Client: The target is the UPF0102 protein THEYE_A1950 from Thermodesulfovibrio yellowstonii.

Target sequence: MARIELGKEGEKLAIDYLLTKGYKILEKNFRTPFGEIDIIAKDGNFIVIIEVKRRLSDKFGKPELSVNYTKQQKLKKLALYYISMLKKEYPVRFDVIAINDKKIEHIENAFF

Starting minibinder: VRRRFDDDDDAFAAFMFRFLSRRFEGRNPELYIKFFDRDDLKILVDFVERRRRRHGGDDDDDSLYRLLKRILQ

A model of the two together, with the target as the first chain:
Amino acid sequence: MARIELGKEGEKLAIDYLLTKGYKILEKNFRTPFGEIDIIAKDGNFIVIIEVKRRLSDKFGKPELSVNYTKQQKLKKLALYYISMLKKEYPVRFDVIAINDKKIEHIENAFF
Amino acid sequence: VRRRFDDDDDAFAAFMFRFLSRRFEGRNPELYIKFFDRDDLKILVDFVERRRRRHGGDDDDDSLYRLLKRILQ
């Protein structure tokens, strides 16, 4: 029984949160031949690549910050694919929005 | 058939090469090199080496090649 309950509702919560913070939403579910990005937004001059995650309660340390190394590397390549479509150079940032129930934790500069 | 992993690596390497070569012309190339891990850079170096053998090396290939080799050192 897959990720039905959090997929679209979580993404909507993340988008609403970002809008209240003054972000501009550029893309939702941006698909490429190599994978997809959950949300691409703009915060000032920054292009922000955002991964939306259901927060997992792991109380025995912090083995995962939300996005494993393999996914991080994939998102970096997907970001370059998106950026290659732009006419201007923008700084790029990778954020995570973790959602537990309706509680949002926004981690800016989660990795690079 | 799905032996295309090598073809996918070459296609993405070609994309990376074109992207980085244009960015090196008057831009800050270090802004984009950090998007790649060592395995990516090794794939890209191999692609550039094969390209240099075919074309005899040009200035853009040489500049990117030297940067990549330095980073992998």

Consultant: Every structure and outcome here comes from a computational prediction, and none is measured.

Client: What does F12L do, in the binder's first helix?

Consultant: It ranks about level with the starting design, which remains our template, the design each variant is built on and compared with. Phe12 lies against the target's Phe34 and Lys77, while the smaller leucine reaches only Lys77. Elsewhere, binder Phe36 picks up target Lys77 and binder Asp37 meets target Tyr69, which may offset the loss.

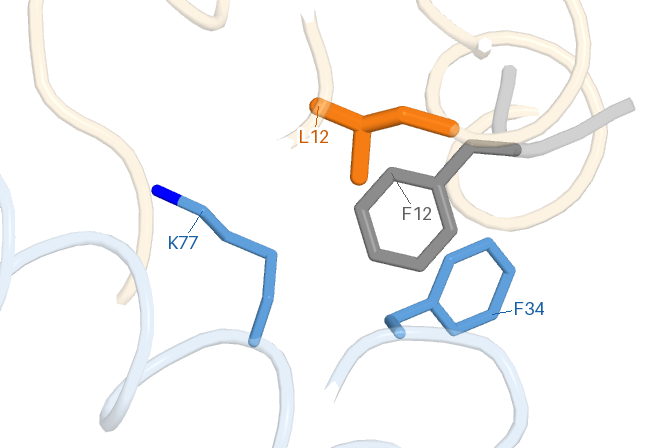
F12L beside target Phe34 and Lys77, with the old side chain in gray, the new one in orange and target residues in blue. In every panel, a dashed line is a polar contact in that particular model; a bond that most other predictions lack is treated as absent in the text.

Client: And F35S, in the second helix?

Consultant: That variant ranks far worse. Binder Phe35 sits among the target's Lys76, Leu80, Val92, Phe94 and Phe112, a largely hydrophobic patch. With serine, the model cannot settle on a placement for the binder. A small, polar side chain probably leaves that patch unfilled.

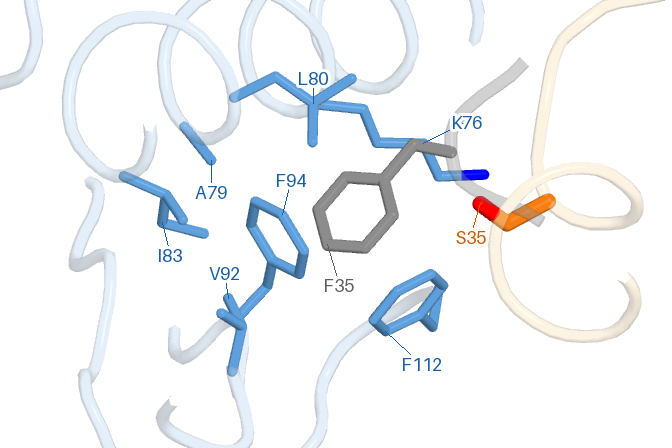
F35S laid onto the template's pose, near target Lys76, Leu80, Val92, Phe94 and Phe112.

Client: How does F15M fare?

Consultant: It comes out behind in the prediction. Phe15, in the binder's first helix, rests against target Tyr81 and Ser84. The variant has no reliable docked structure, so its contacts are unknown. Methionine is still hydrophobic, which suggests that the ring's flat shape matters here.

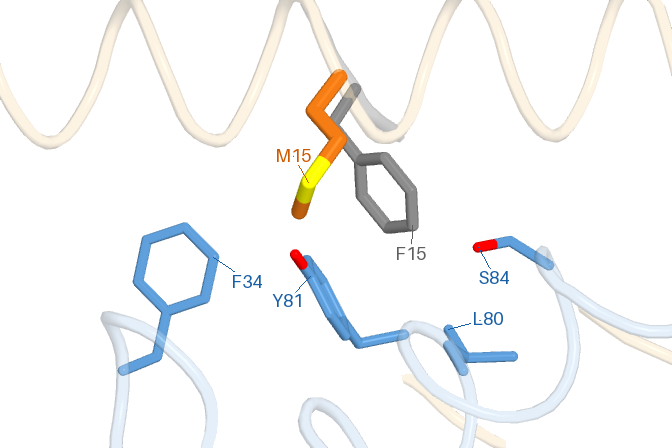
F15M laid onto the template's pose, with target Phe34, Leu80, Tyr81 and Ser84.

Client: What about methionine at position 12, F12M?

Consultant: This swap is favored by the calculation and goes into the template. Met12 keeps the phenylalanine's contacts with target Phe34 and Lys77, and the backbone of binder Phe35 gains a hydrogen bond to Lys77. A flexible, unbranched chain may preserve the reach that leucine lacks while letting the neighboring helix settle.

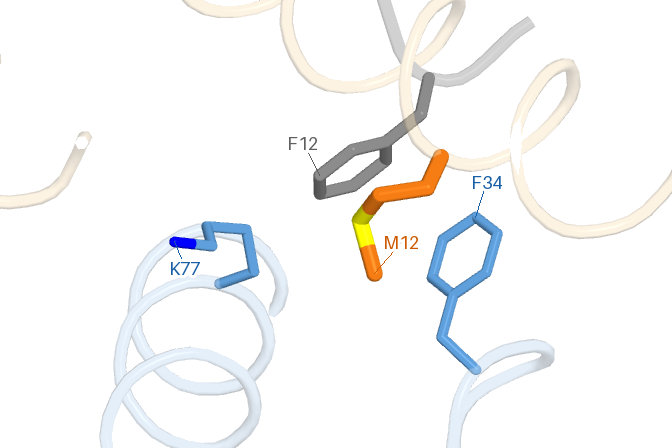
F12M next to target Phe34 and Lys77.

Client: What happens with F15V?

Consultant: It underperforms in silico. In the current template, binder Phe15 touches target Phe34, Leu80, Tyr81 and Ser84, and valine retains only Tyr81. The salt bridge from binder Arg27 to target Glu89 also goes, as does the new backbone hydrogen bond. Valine seems too short to span this surface, and since the longer methionine also falls behind, the ring itself probably helps.

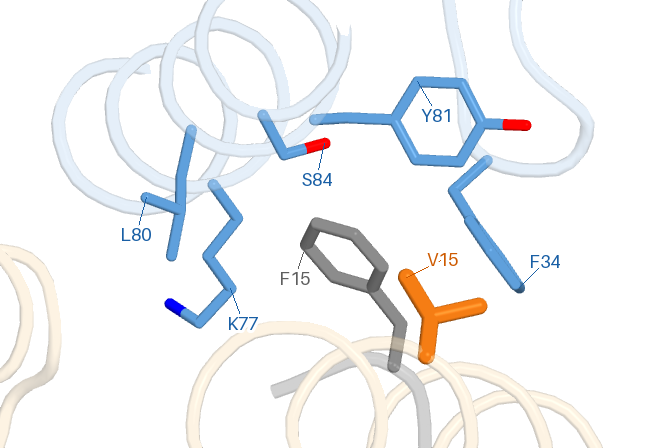
F15V among target Phe34, Lys77, Leu80, Tyr81 and Ser84.

Client: And M16Y, one residue along?

Consultant: By the model, this variant is more likely to bind, and it becomes the template. Binder Met16 only grazes target Lys77. Tyrosine lies against both Phe34 and Lys77 and hydrogen-bonds to the Lys77 backbone. That apparently outweighs what is lost: binder Phe15's contact with target Leu80, Arg27's salt bridge to target Glu89, and the hydrogen bond from Phe35's backbone to target Lys77.

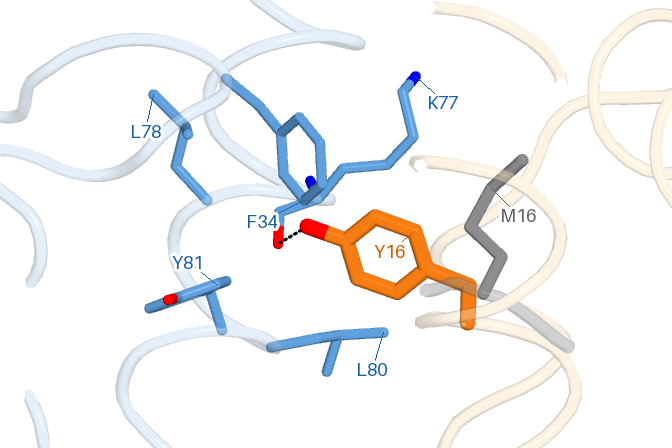
M16Y with target Phe34, Lys77, Leu78, Leu80 and Tyr81.

Client: What does F36L do, in the loop after the binder's second helix?

Consultant: It falls far behind. Leucine touches target Lys77 and Leu80 just as phenylalanine does, so the local contacts don't explain the drop. Further off, binder Tyr16 loses its packing against target Phe34 and Lys77, binder Arg23 loses a salt bridge to target Glu89, and binder Phe35 gains target Ala79 and Ile83. The larger ring may hold the binder in an orientation that suits its first helix.

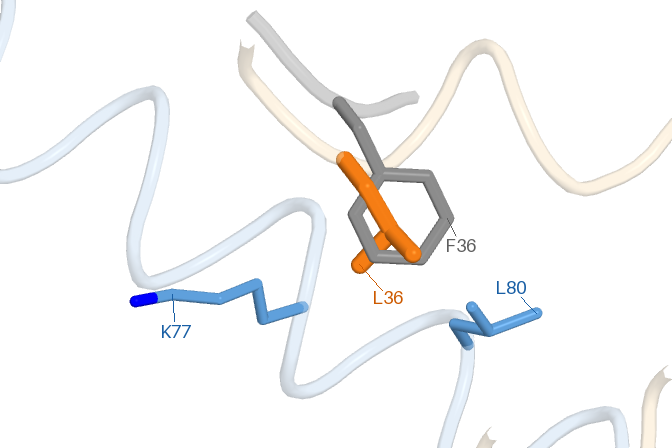
F36L against target Lys77 and Leu80.

Client: How does Y16F compare?

Consultant: It ranks worse than the template. Phe16 stays against target Lys77 and reaches Leu80, but gives up Phe34 and the hydrogen bond to the Lys77 backbone. The swap removes only a hydroxyl, so that group probably both supplies the bond and positions the ring.

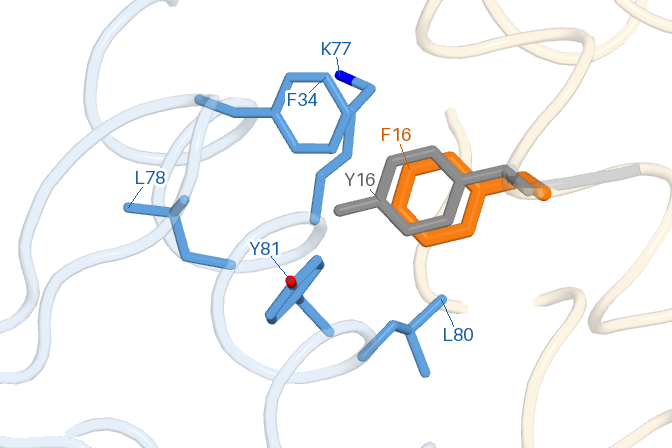
Y16F near target Phe34, Lys77, Leu78, Leu80 and Tyr81.

Client: What about Y16R, F19N and R23P together, all in the first helix?

Consultant: The combination is heavily disfavored, and the prediction yields no dependable complex. In the template, Tyr16 engages target Phe34 and Lys77, Phe19 covers target Leu80, Ile83 and Ser84, and Arg23 pairs with target Glu89. Arginine would bring positive charge near Lys77, asparagine offers little hydrophobic surface, and proline tends to disrupt helices. Any of them could contribute, and this variant cannot separate them.

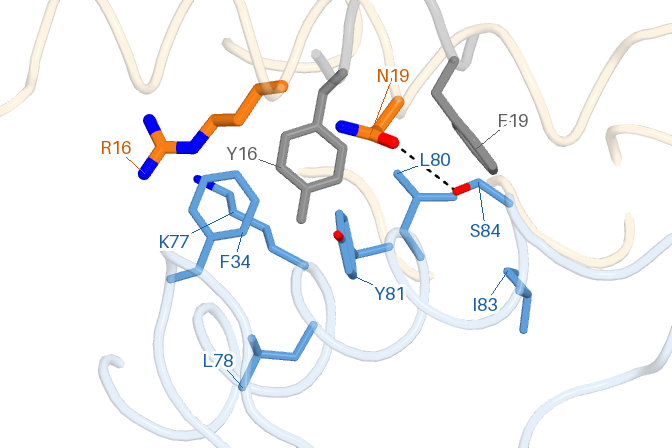
Y16R and F19N with target Phe34, Lys77, Leu80, Tyr81, Ile83 and Ser84.

Client: And L31R, F35Y and L44I together?

Consultant: This variant outperforms the template in silico, and all three swaps carry forward. Leu31, in the binder's second helix, has no lasting contact with the target, whereas arginine lies along Glu89, forms a salt bridge with it and hydrogen-bonds to the target's Tyr90 backbone. Binder Arg23 loses its own bridge to Glu89. Tyr35 keeps target Lys76, Leu80, Phe94 and Phe112 but lets go of Val92. Position 44, in the third helix, stays off the interface with either residue. The arginine is a plausible source of the gain, but no variant isolates it.

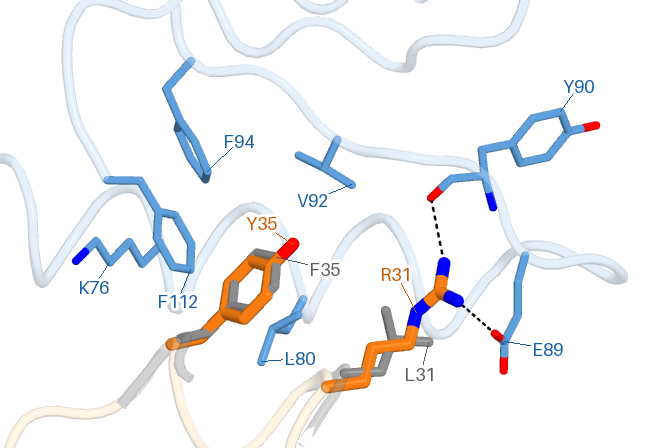
F35Y and L31R with target Lys76, Leu80, Glu89, Tyr90, Val92, Phe94 and Phe112.

Client: What does D10E change?

Consultant: The ranking is essentially unmoved, so Asp10 stays. Neither acid makes a persistent contact with the target from this spot in the binder's first helix. The swap keeps the charge and adds one carbon, presumably with little effect on the interface.

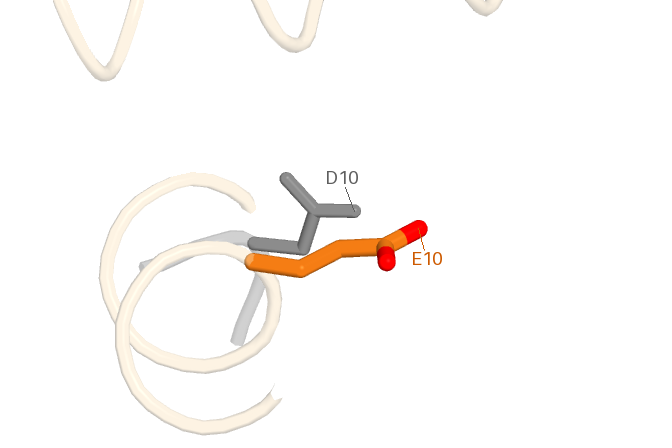
D10E, with no target residue close enough to be drawn.

Client: How about Y32K, in the second helix?

Consultant: The model rates it much less likely to bind and finds no convincing placement. Binder Tyr32 rests against target Leu80 and Glu89. Lysine could in principle pair with the glutamate, but its slim, charged side chain is probably a poor substitute for a ring over Leu80.

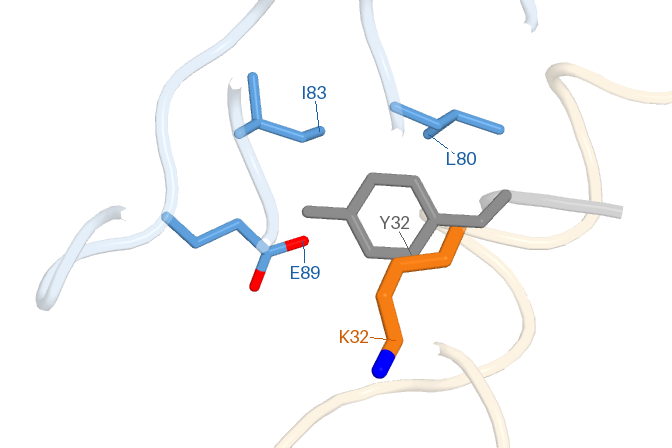
Y32K beside target Leu80, Ile83 and Glu89.

Client: Back at position 16, what does Y16L give?

Consultant: The calculation disfavors it. Leucine keeps contact with target Lys77 but loses Phe34 and cannot make the hydrogen bond to the backbone. Binder Met12 regains Lys77, and binder Phe15 regains target Leu80 and Ser84, without making up the difference. As with phenylalanine, hydrophobic bulk alone seems insufficient.

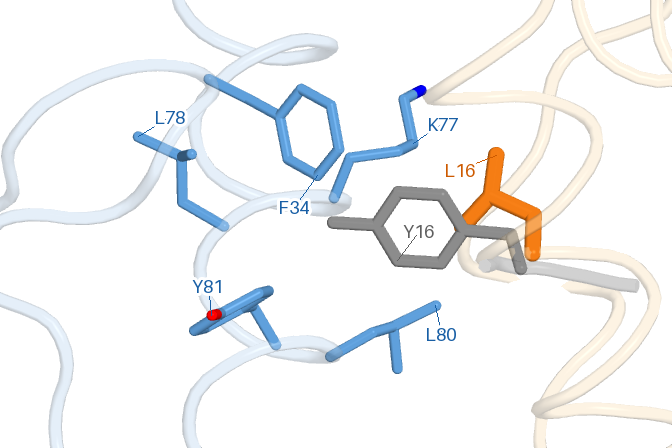
Y16L among target Phe34, Lys77, Leu78, Leu80 and Tyr81.

Client: And F36Y?

Consultant: It ranks far below the template, with no trustworthy docked structure. Binder Phe36 nestles against target Lys77 and Leu80, where an added hydroxyl may be crowded or buried without a partner. Together with the leucine result, this suggests a site particular about both size and polarity.

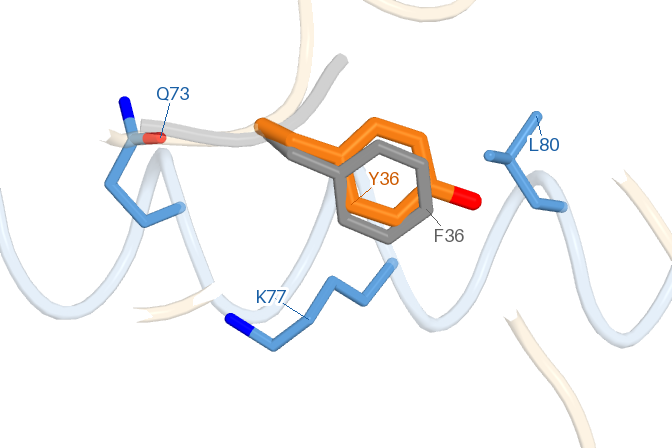
F36Y laid onto the template's pose, near target Gln73, Lys77 and Leu80.

Client: What is the effect of Y32F?

Consultant: The two come out about even, and the template keeps Tyr32. Phenylalanine touches the same target residues, Leu80 and Glu89. Set beside the lysine variant, this implies that the ring does the work at this position and the hydroxyl is dispensable.

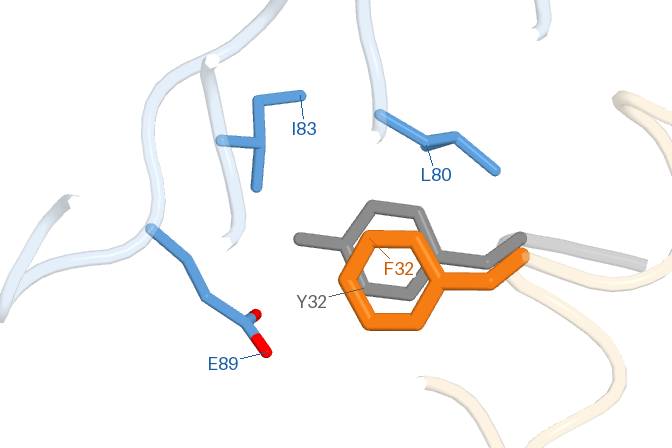
Y32F beside target Leu80, Ile83 and Glu89.

Client: What about Y16D?

Consultant: It underperforms by a wide margin, and the binder's placement becomes uncertain. Aspartate might seem a natural partner for target Lys77, but Tyr16 uses that residue for packing and for a backbone hydrogen bond. A short acid probably cannot reproduce either, and it would put charge next to target Phe34.

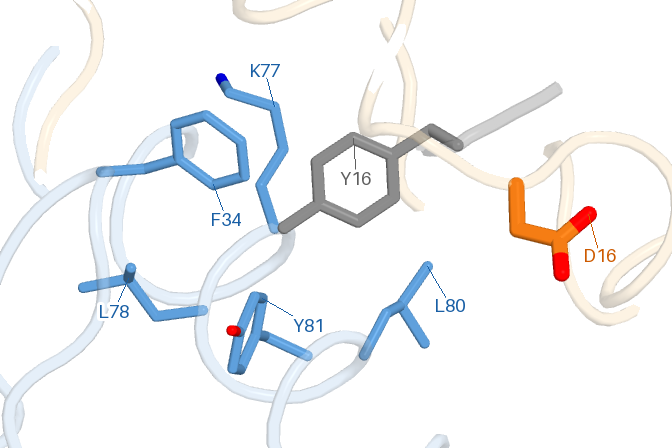
Y16D laid onto the template's pose, with target Phe34, Lys77, Leu78, Leu80 and Tyr81.

Client: And F19Y, in the first helix?

Consultant: It comes out well behind in the prediction. Tyr19 keeps target Leu80 and Ser84 but loses Ile83. Binder Tyr32 also comes away from Leu80, although Met12 gains target Lys77. The hydroxyl may fit poorly in this hydrophobic cluster and displace its neighbors, though these modest shifts only partly explain so large a drop.

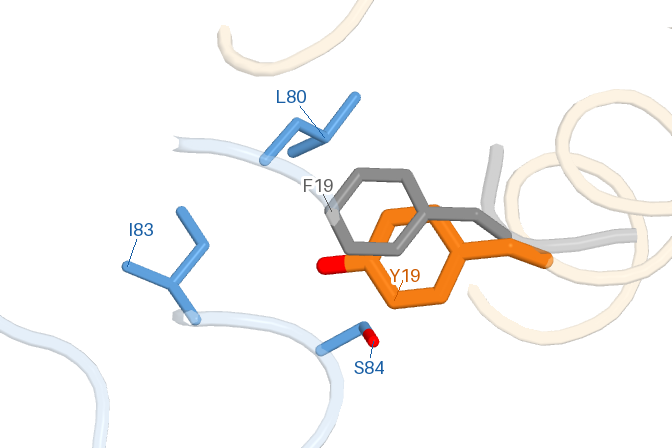
F19Y against target Leu80, Ile83 and Ser84.

Client: Which design ranks best overall?

Consultant: The one carrying F12M, M16Y, L31R, F35Y and L44I. It ranks far better than the starting design, and its interface is predicted with confidence.

Final sequence: VRRRFDDDDDAMAAFYFRFLSRRFEGRNPERYIKYFDRDDLKIIVDFVERRRRRHGGDDDDDSLYRLLKRILQ

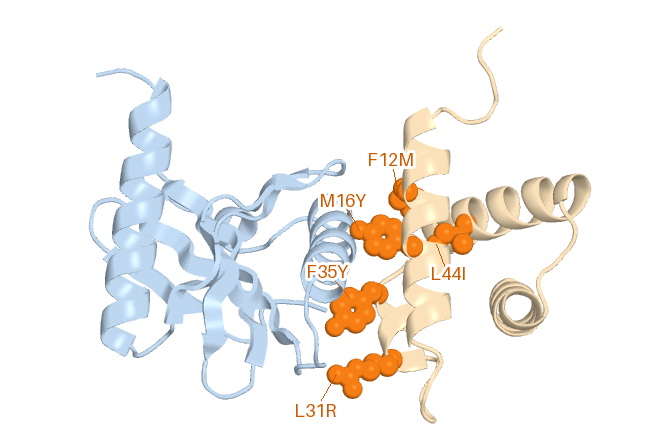
The whole final complex, with the target in pale blue, the binder in pale orange and the side chains that differ from the start as orange spheres.

Client: So what does this target want from a binder?

Consultant: The predictions favor an aromatic face laid over the target's helical stretch from Lys76 to Ser84, with Lys77 and Leu80 at its center. On the binder's first helix, that means phenylalanine at 15 against target Phe34 and Tyr81, and phenylalanine at 19 against Leu80, Ile83 and Ser84. Position 16 does best with tyrosine, which combines packing with a hydrogen bond to the target's Lys77 backbone. Position 12 is more forgiving, with methionine preferred.

Further along the binder, position 32 takes either aromatic ring over target Leu80 and Glu89. Position 35 calls for a ring facing target Lys76, Leu80, Phe94 and Phe112, and position 36 favors phenylalanine specifically. Polar contacts line the edge of the final model: binder Arg31 with target Glu89 and Tyr90, Asp37 with target Tyr69, and Asp40 with target Lys77. Their individual contributions are untested.

The calculations argue against replacing the ring at 15, 16 or 36 with a non-aromatic hydrophobic side chain, shrinking 35 to serine, or placing aspartate at 16 or lysine at 32, even with an opposite charge nearby. Hydroxyls have to be judged site by site: in the predictions, one helps at 16, makes little difference at 32 and is very costly at 19 and 36.